Side-chain swaps in a minibinder for a Bacillota core-binding domain protein

The target is a core-binding (CB) domain-containing protein from Bacillota.

Target sequence: MLNYDKDIEMYFELKGSPASSKESYVRRMKAFVHFMETHQKDVENVSFSDIQQYILYLKNERKISAGTINNYISAIKFFYTYVLATHKGTVVL

Starting binder: SRRERIRADMRTMTSYIIAGTRALRKQIRDTSPGDKKGQEKIADLRIYLQLAPFHYRLLARKLQ

Predicted starting complex, target first:
Amino acid sequence: MLNYDKDIEMYFELKGSPASSKESYVRRMKAFVHFMETHQKDVENVSFSDIQQYILYLKNERKISAGTINNYISAIKFFYTYVLATHKGTVVL
Amino acid sequence: SRRERIRADMRTMTSYIIAGTRALRKQIRDTSPGDKKGQEKIADLRIYLQLAPFHYRLLARKLQ
Repeated sequence: MLNYDKDIEMYFELKGSPASSKESYVRRMKAFVHFMETHQKDVENVSFSDIQQYILYLKNERKISAGTINNYISAIKFFYTYVLATHKGTVVL
Repeated sequence: SRRERIRADMRTMTSYIIAGTRALRKQIRDTSPGDKKGQEKIADLRIYLQLAPFHYRLLARKLQ
């Protein structure tokens, strides 16, 4: 099971971001990671098709509006830009 | 090779960005106020154009 909790906490501690922003990003980011795990997809080597399949899942099965899907895309970007990079020891700051 | 595959995938993402940008501009031009299906297509294209450049950057990082 993939666990990025420490990397998430480190990012928000260093940035000083508001707790409410953090909760929304964390929840949506965990939904993405969970989807990849349950569908046996490699979240650390994601393909474009893998991301598209998640967006279709949000739209067609979760019935999430296009406006709210933008928030999920932001969480995906946050995961790869900061959380995963920090987890693998890449300098992101 | 692995690096050659990554570069090929990056070229594919560039093609997606170009085609998506053209498609979005056309769809905006062709969509009237109150056209729900047209607005839905615009939203889908905007999502596509957020994902493709982002995935390009993920691929580019693997070459560093």

All structures and outcomes here are computed predictions, unverified by measurement.

The first mutant is p.Tyr16Arg, in the binder's first helix, where the tyrosine rests against target Phe48. With this swap in place, the binder is predicted to bind better, and it becomes the parent sequence. Arg16 still meets Phe48, plausibly because arginine pairs well with aromatic rings. Binder His55 and Lys62 also gain hydrogen bonds to the target backbone.

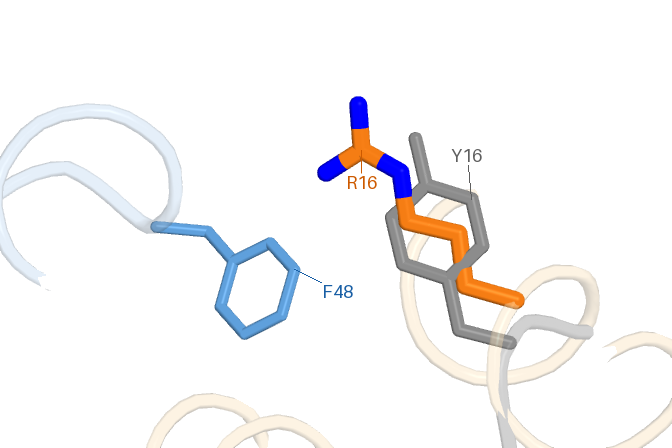
Binder p.Tyr16Arg beside target Phe48, with the old side chain gray, the new one orange and the target blue. Dashes in these pictures mark polar contacts in a single prediction; only those that persist from model to model count as bonds in the text.

In the second helix, p.Phe54Leu replaces a ring lying against target Lys77 and Tyr80. Under this swap, predicted affinity drops sharply. No reliable bound arrangement emerges, suggesting that this parent depends on the ring.

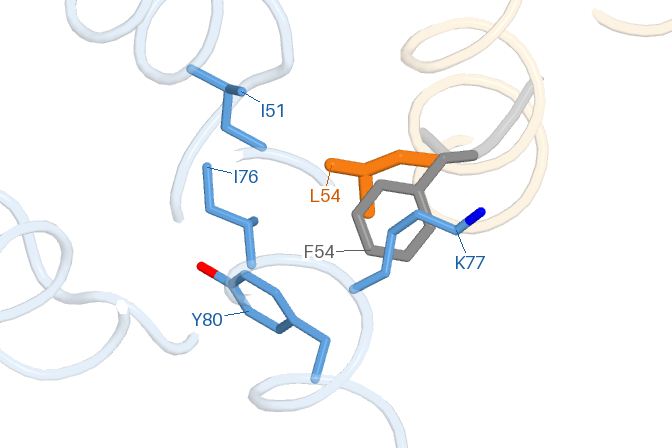
p.Phe54Leu near target Ile76, Lys77 and Tyr80.

Next comes p.Pro53His + p.Phe54Leu + p.His55Tyr. Pro53 has no lasting target contact, Phe54 meets target Lys77 and Tyr80, and His55 touches target Ser47 and Phe48 while hydrogen bonding to the nearby backbone. The combination is modelled as affinity-enhancing and becomes the parent sequence. His53 stays off the target, Leu54 meets target Ile76 and Lys77, and Tyr55 keeps the packing without the hydrogen bonds. Removing proline may regularize the helix and accommodate leucine, but no single swap can be credited.

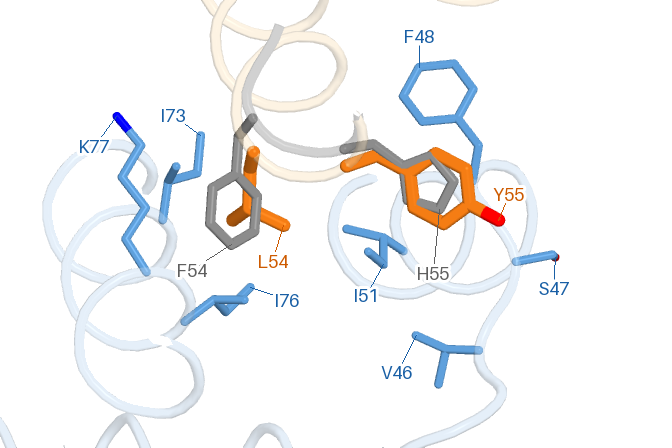
p.Phe54Leu + p.His55Tyr with target Ser47, Phe48, Ile76 and Lys77.

The swap p.Leu51Lys changes a binder residue nestled among target Phe48, Ile51, Gln52, Ile55 and Ile73. When it is introduced, the computed complex is far weaker. The binder finds no dependable placement, probably because burying a charge in this greasy pocket is costly.

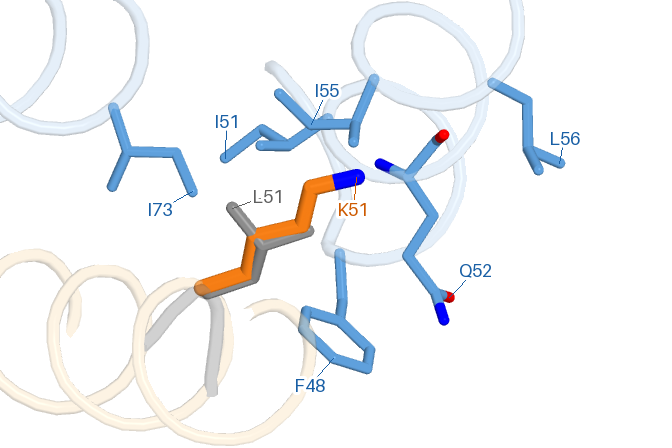
p.Leu51Lys laid onto the parent's pose, among target Phe48, Ile51, Ile55 and Ile73.

In p.Met13Ile + p.Ala43Tyr + p.Leu51Trp, the old methionine touches target Phe48, the alanine grazes target Ala66, and the leucine fills the pocket. The predicted outcome for target engagement is a large loss. No convincing complex forms; tryptophan may be too bulky, though the three effects cannot be separated.

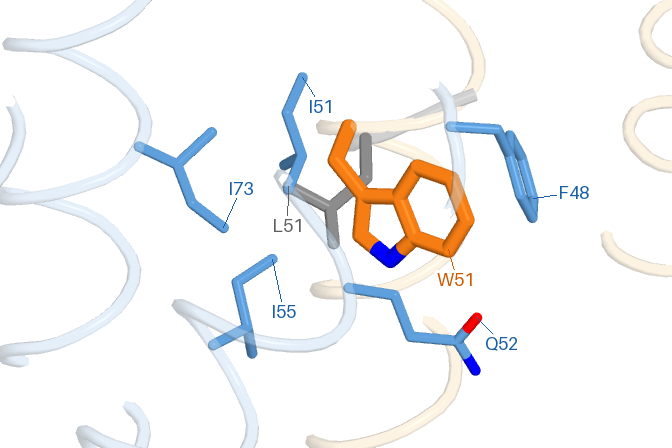
p.Leu51Trp among target Phe48, Ile51, Ile55 and Ile73.

The mutant p.Met13Phe + p.Leu54Lys + p.Tyr55Phe alters two binder residues touching target Phe48, plus the leucine against target Ile76 and Lys77. Edited this way, the binder is expected to bind much less strongly. Its placement becomes uncertain. Repulsion between the new lysine and target Lys77 is one possible contributor.

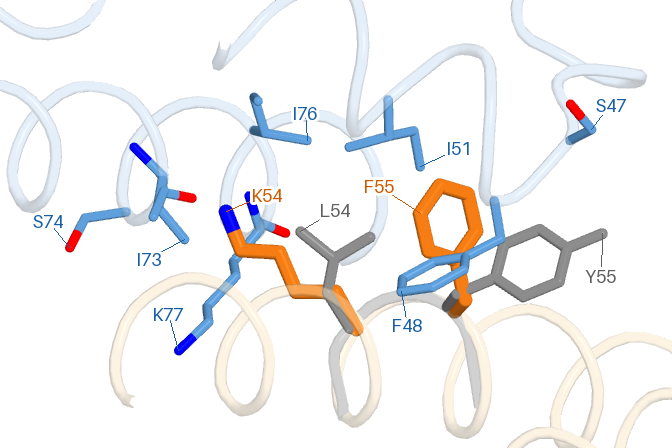
p.Leu54Lys + p.Tyr55Phe laid onto the parent's pose, near target Phe48, Ile76 and Lys77.

In p.Glu40Ile + p.Ala52Lys + p.Leu54Asp, the glutamate has no steady partner, the alanine touches target Phe48, and the leucine meets target Ile76 and Lys77. With these in place, predicted binding is far worse. Ile40 stays free, Lys52 still touches target Phe48, and Asp54 forms a salt bridge with target Lys77. Binder Tyr48, Gln50 and Leu51 each lose some packing, which the new charge pair apparently cannot offset.

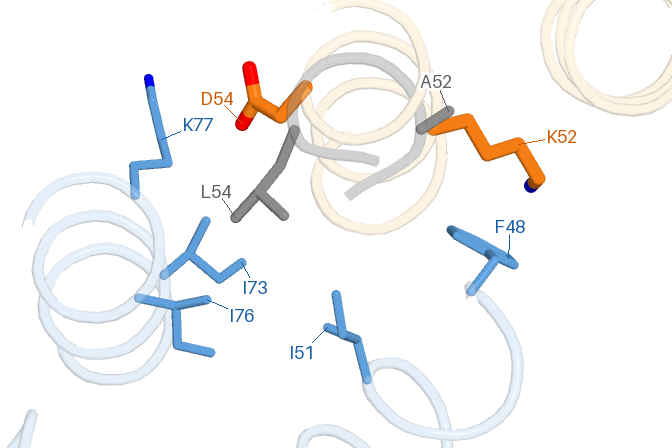
p.Ala52Lys + p.Leu54Asp with target Phe48, Ile76 and Lys77.

On its own, p.Leu51Trp replaces the leucine in the pocket between target Phe48, Ile55 and Ile73. Under this swap, modelled affinity falls steeply. Tryptophan misses target Ile55, and binder Ala52 parts from target Phe48, suggesting that the large ring fits poorly and displaces its neighbors.

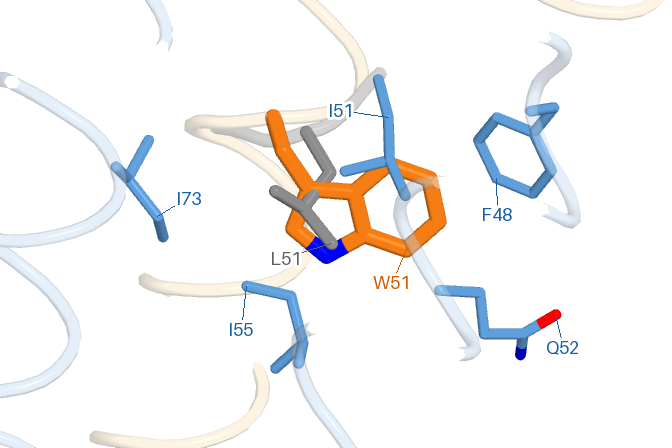
p.Leu51Trp with target Phe48, Gln52, Ile55 and Ile73.

Near the binder's C-terminus, p.Lys62Arg changes a lysine that just brushes target Glu44. The prediction is roughly affinity-neutral, so the parent sequence stays. Arginine touches target Asn45 and hydrogen bonds to the backbone of target Val46, but these loop contacts seem to add little.

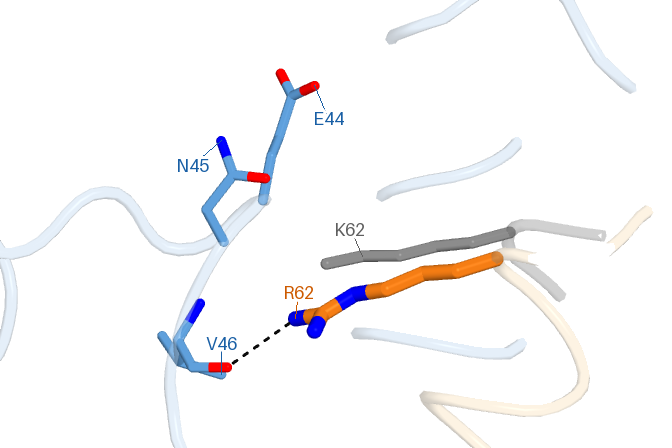
p.Lys62Arg beside target Glu44, Asn45 and Val46.

The swap p.Leu54Phe restores the original ring where leucine meets target Ile76 and Lys77. When it is introduced, the modelled complex is about as tight, and leucine is kept. Phenylalanine trades target Ile76 for Tyr80. Either residue serves here, suggesting that the earlier gain came from binder His53, Tyr55 or both.

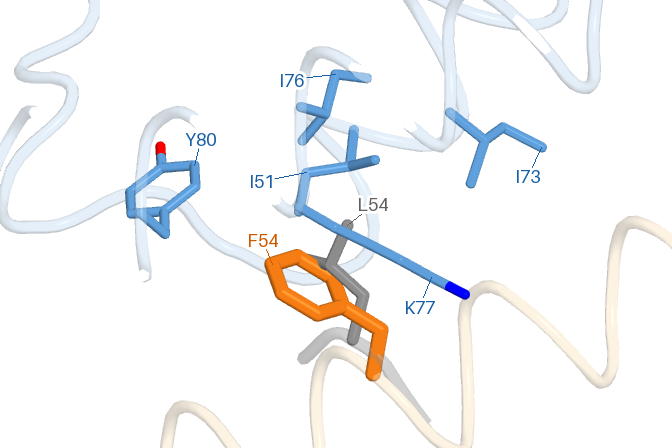
p.Leu54Phe near target Ile76, Lys77 and Tyr80.

The mutant p.Glu40Ser + p.Leu51Met + p.Ala52Ser changes the unpartnered glutamate, the pocket leucine and the alanine against target Phe48. The computed outcome for engagement is a loss. Ser40 makes no steady contact, Met51 misses target Ile73, and Ser52 only skims target Phe48. Looser hydrophobic packing is a likely cause, though the blame cannot be divided.

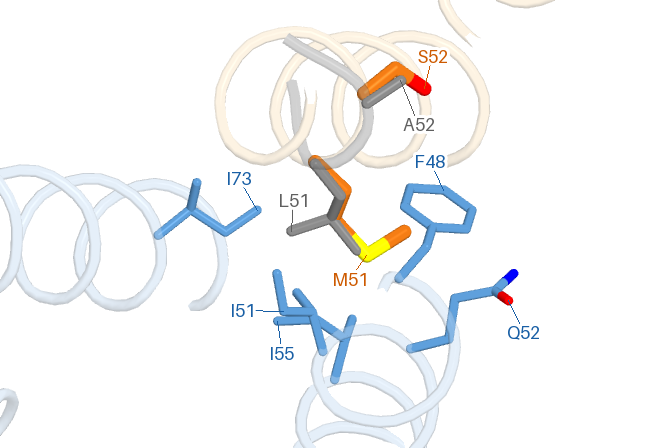
p.Leu51Met + p.Ala52Ser with target Phe48, Ile55 and Ile73.

With p.Leu51Phe, an aromatic ring replaces the leucine that reaches from target Phe48 to Ile55 and Ile73. So edited, the binder is expected to bind far less strongly. The ring loses both of those isoleucines, suggesting that the pocket selects for shape as well as greasiness.

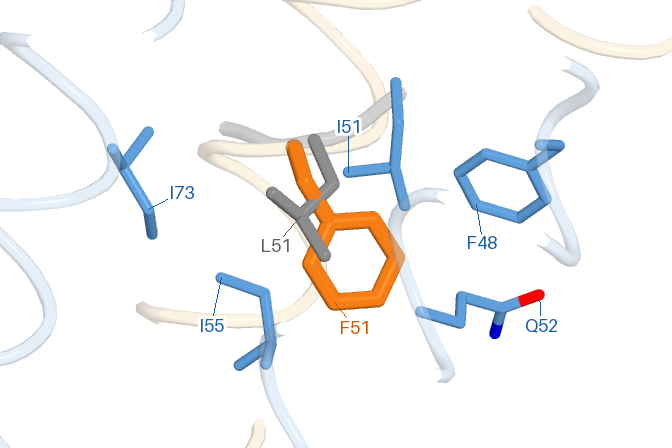
p.Leu51Phe among target Phe48, Ile51, Ile55 and Ile73.

Next, p.Asp44Tyr + p.Leu51Trp + p.Tyr55Met replaces the aspartate salt-bridged to target Lys59, the pocket leucine, and the tyrosine on target Ser47 and Phe48. With these in place, the binder is predicted to bind much worse. Tyr44 leans on target Lys59 and Ala66 without the charge pair, and Met55 adds target Val46. Trp51 hydrogen bonds to the backbone of target Phe48 but loses much of the pocket. Given its effect alone, tryptophan could explain the loss.

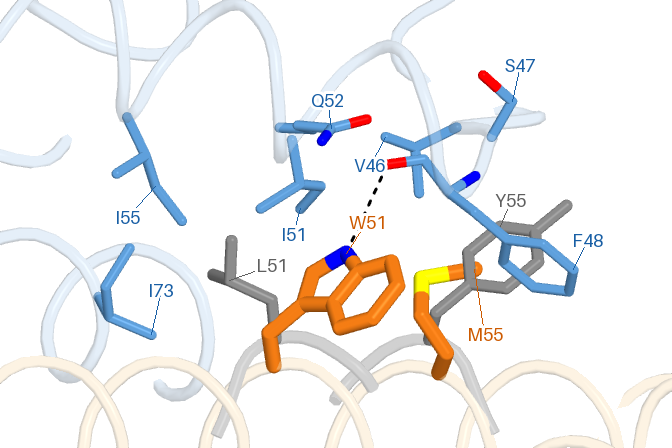
p.Leu51Trp + p.Tyr55Met with target Val46, Ser47, Phe48 and Ile51.

Back in the first helix, p.Thr21Ser changes a residue with no lasting target contact. Under this swap, predicted affinity hardly moves, and the parent sequence stands. Serine also stays clear of the target, so the missing methyl group probably matters little.

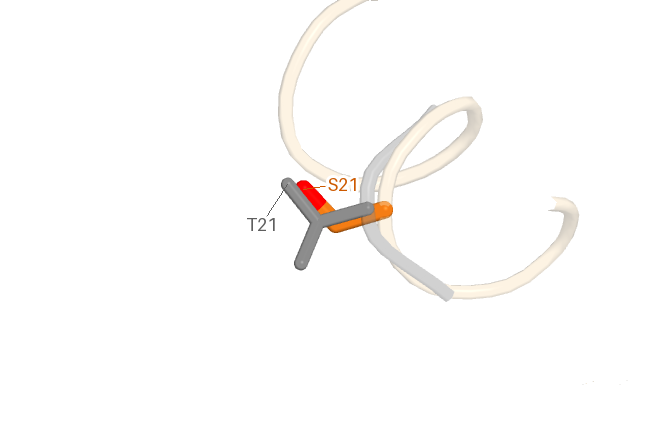
p.Thr21Ser, with no target residue close enough to draw.

The swap p.Glu40Gln removes the charge from a binder residue without a steady partner. It is computed to be about affinity-neutral and is not kept. Glutamine grazes target Lys59, and binder Arg61 gains a hydrogen bond to the backbone of target Tyr80, neither with evident benefit.

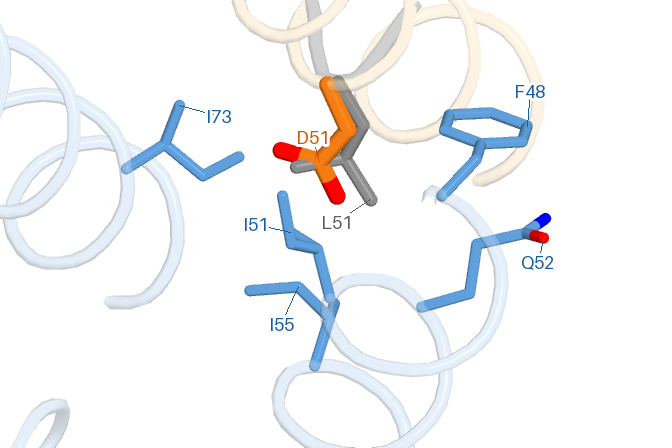
p.Glu40Gln beside target Lys59.

With p.Leu51Asp, a short acid replaces the leucine among target Phe48 and the pocket's isoleucines. When it is introduced, the predicted complex is much weaker. No trustworthy arrangement appears; as with lysine, the likely cost is stripping water from a charge.

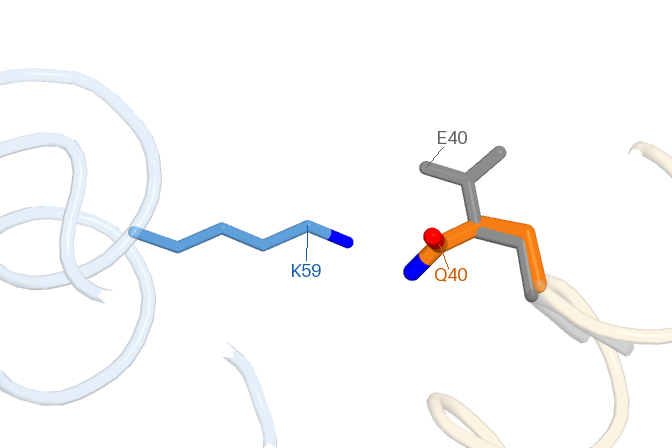
p.Leu51Asp laid onto the parent's pose, among target Phe48, Ile51, Ile55 and Ile73.

The mutant p.Tyr55Trp enlarges the ring resting on target Ser47 and Phe48. The modelled outcome for engagement is a heavy loss. Tryptophan additionally reaches target Val46 and Ile51, but binder Arg16 and Ala52 lose hold of target Phe48, perhaps crowded away.

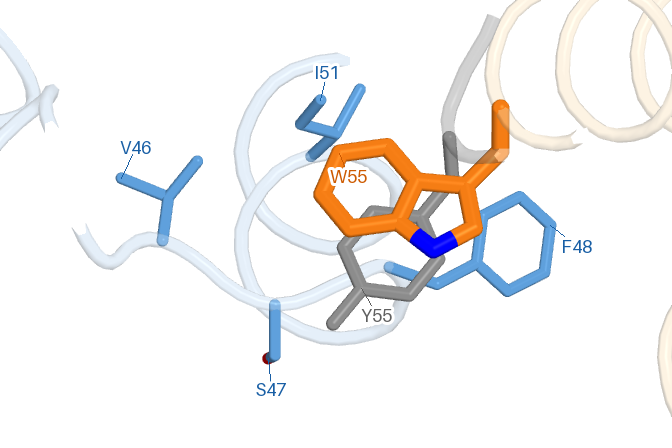
p.Tyr55Trp with target Val46, Ser47, Phe48 and Ile51.

The best design overall carries p.Tyr16Arg + p.Pro53His + p.Phe54Leu + p.His55Tyr. It is predicted to bind far better than the starting binder, with a confidently modelled interface.

Final binder: SRRERIRADMRTMTSRIIAGTRALRKQIRDTSPGDKKGQEKIADLRIYLQLAHLYYRLLARKLQ

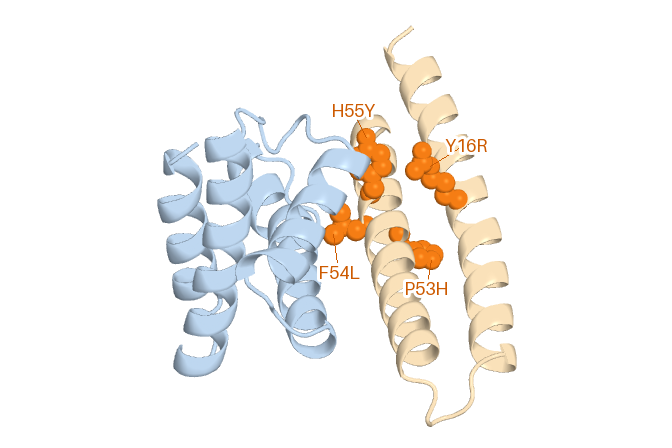
The final complex, with the target pale blue, the binder pale orange and the changed side chains as orange spheres.

The predictions favor a binder that fills the target's hydrophobic pocket with leucine at position 51 and surrounds target Phe48 with Met13, Arg16, Tyr48, a small Ala52 and Tyr55. Binder Ile47, Gln50 and Leu58 extend the packing across target Ala66, Ile69, Ile73 and Tyr80, while binder Asp44 pairs with target Lys59, though none of these four is varied alone. Position 54 suits leucine or phenylalanine once His53 and Tyr55 are present.

They disfavor charges or aromatic rings at binder position 51, tryptophan at 55 and, judging only from combined swaps, charges at 54. Conservative changes at 21, 40 and 62 make little predicted difference, and new contacts do not appear worth disturbing the fit around target Phe48.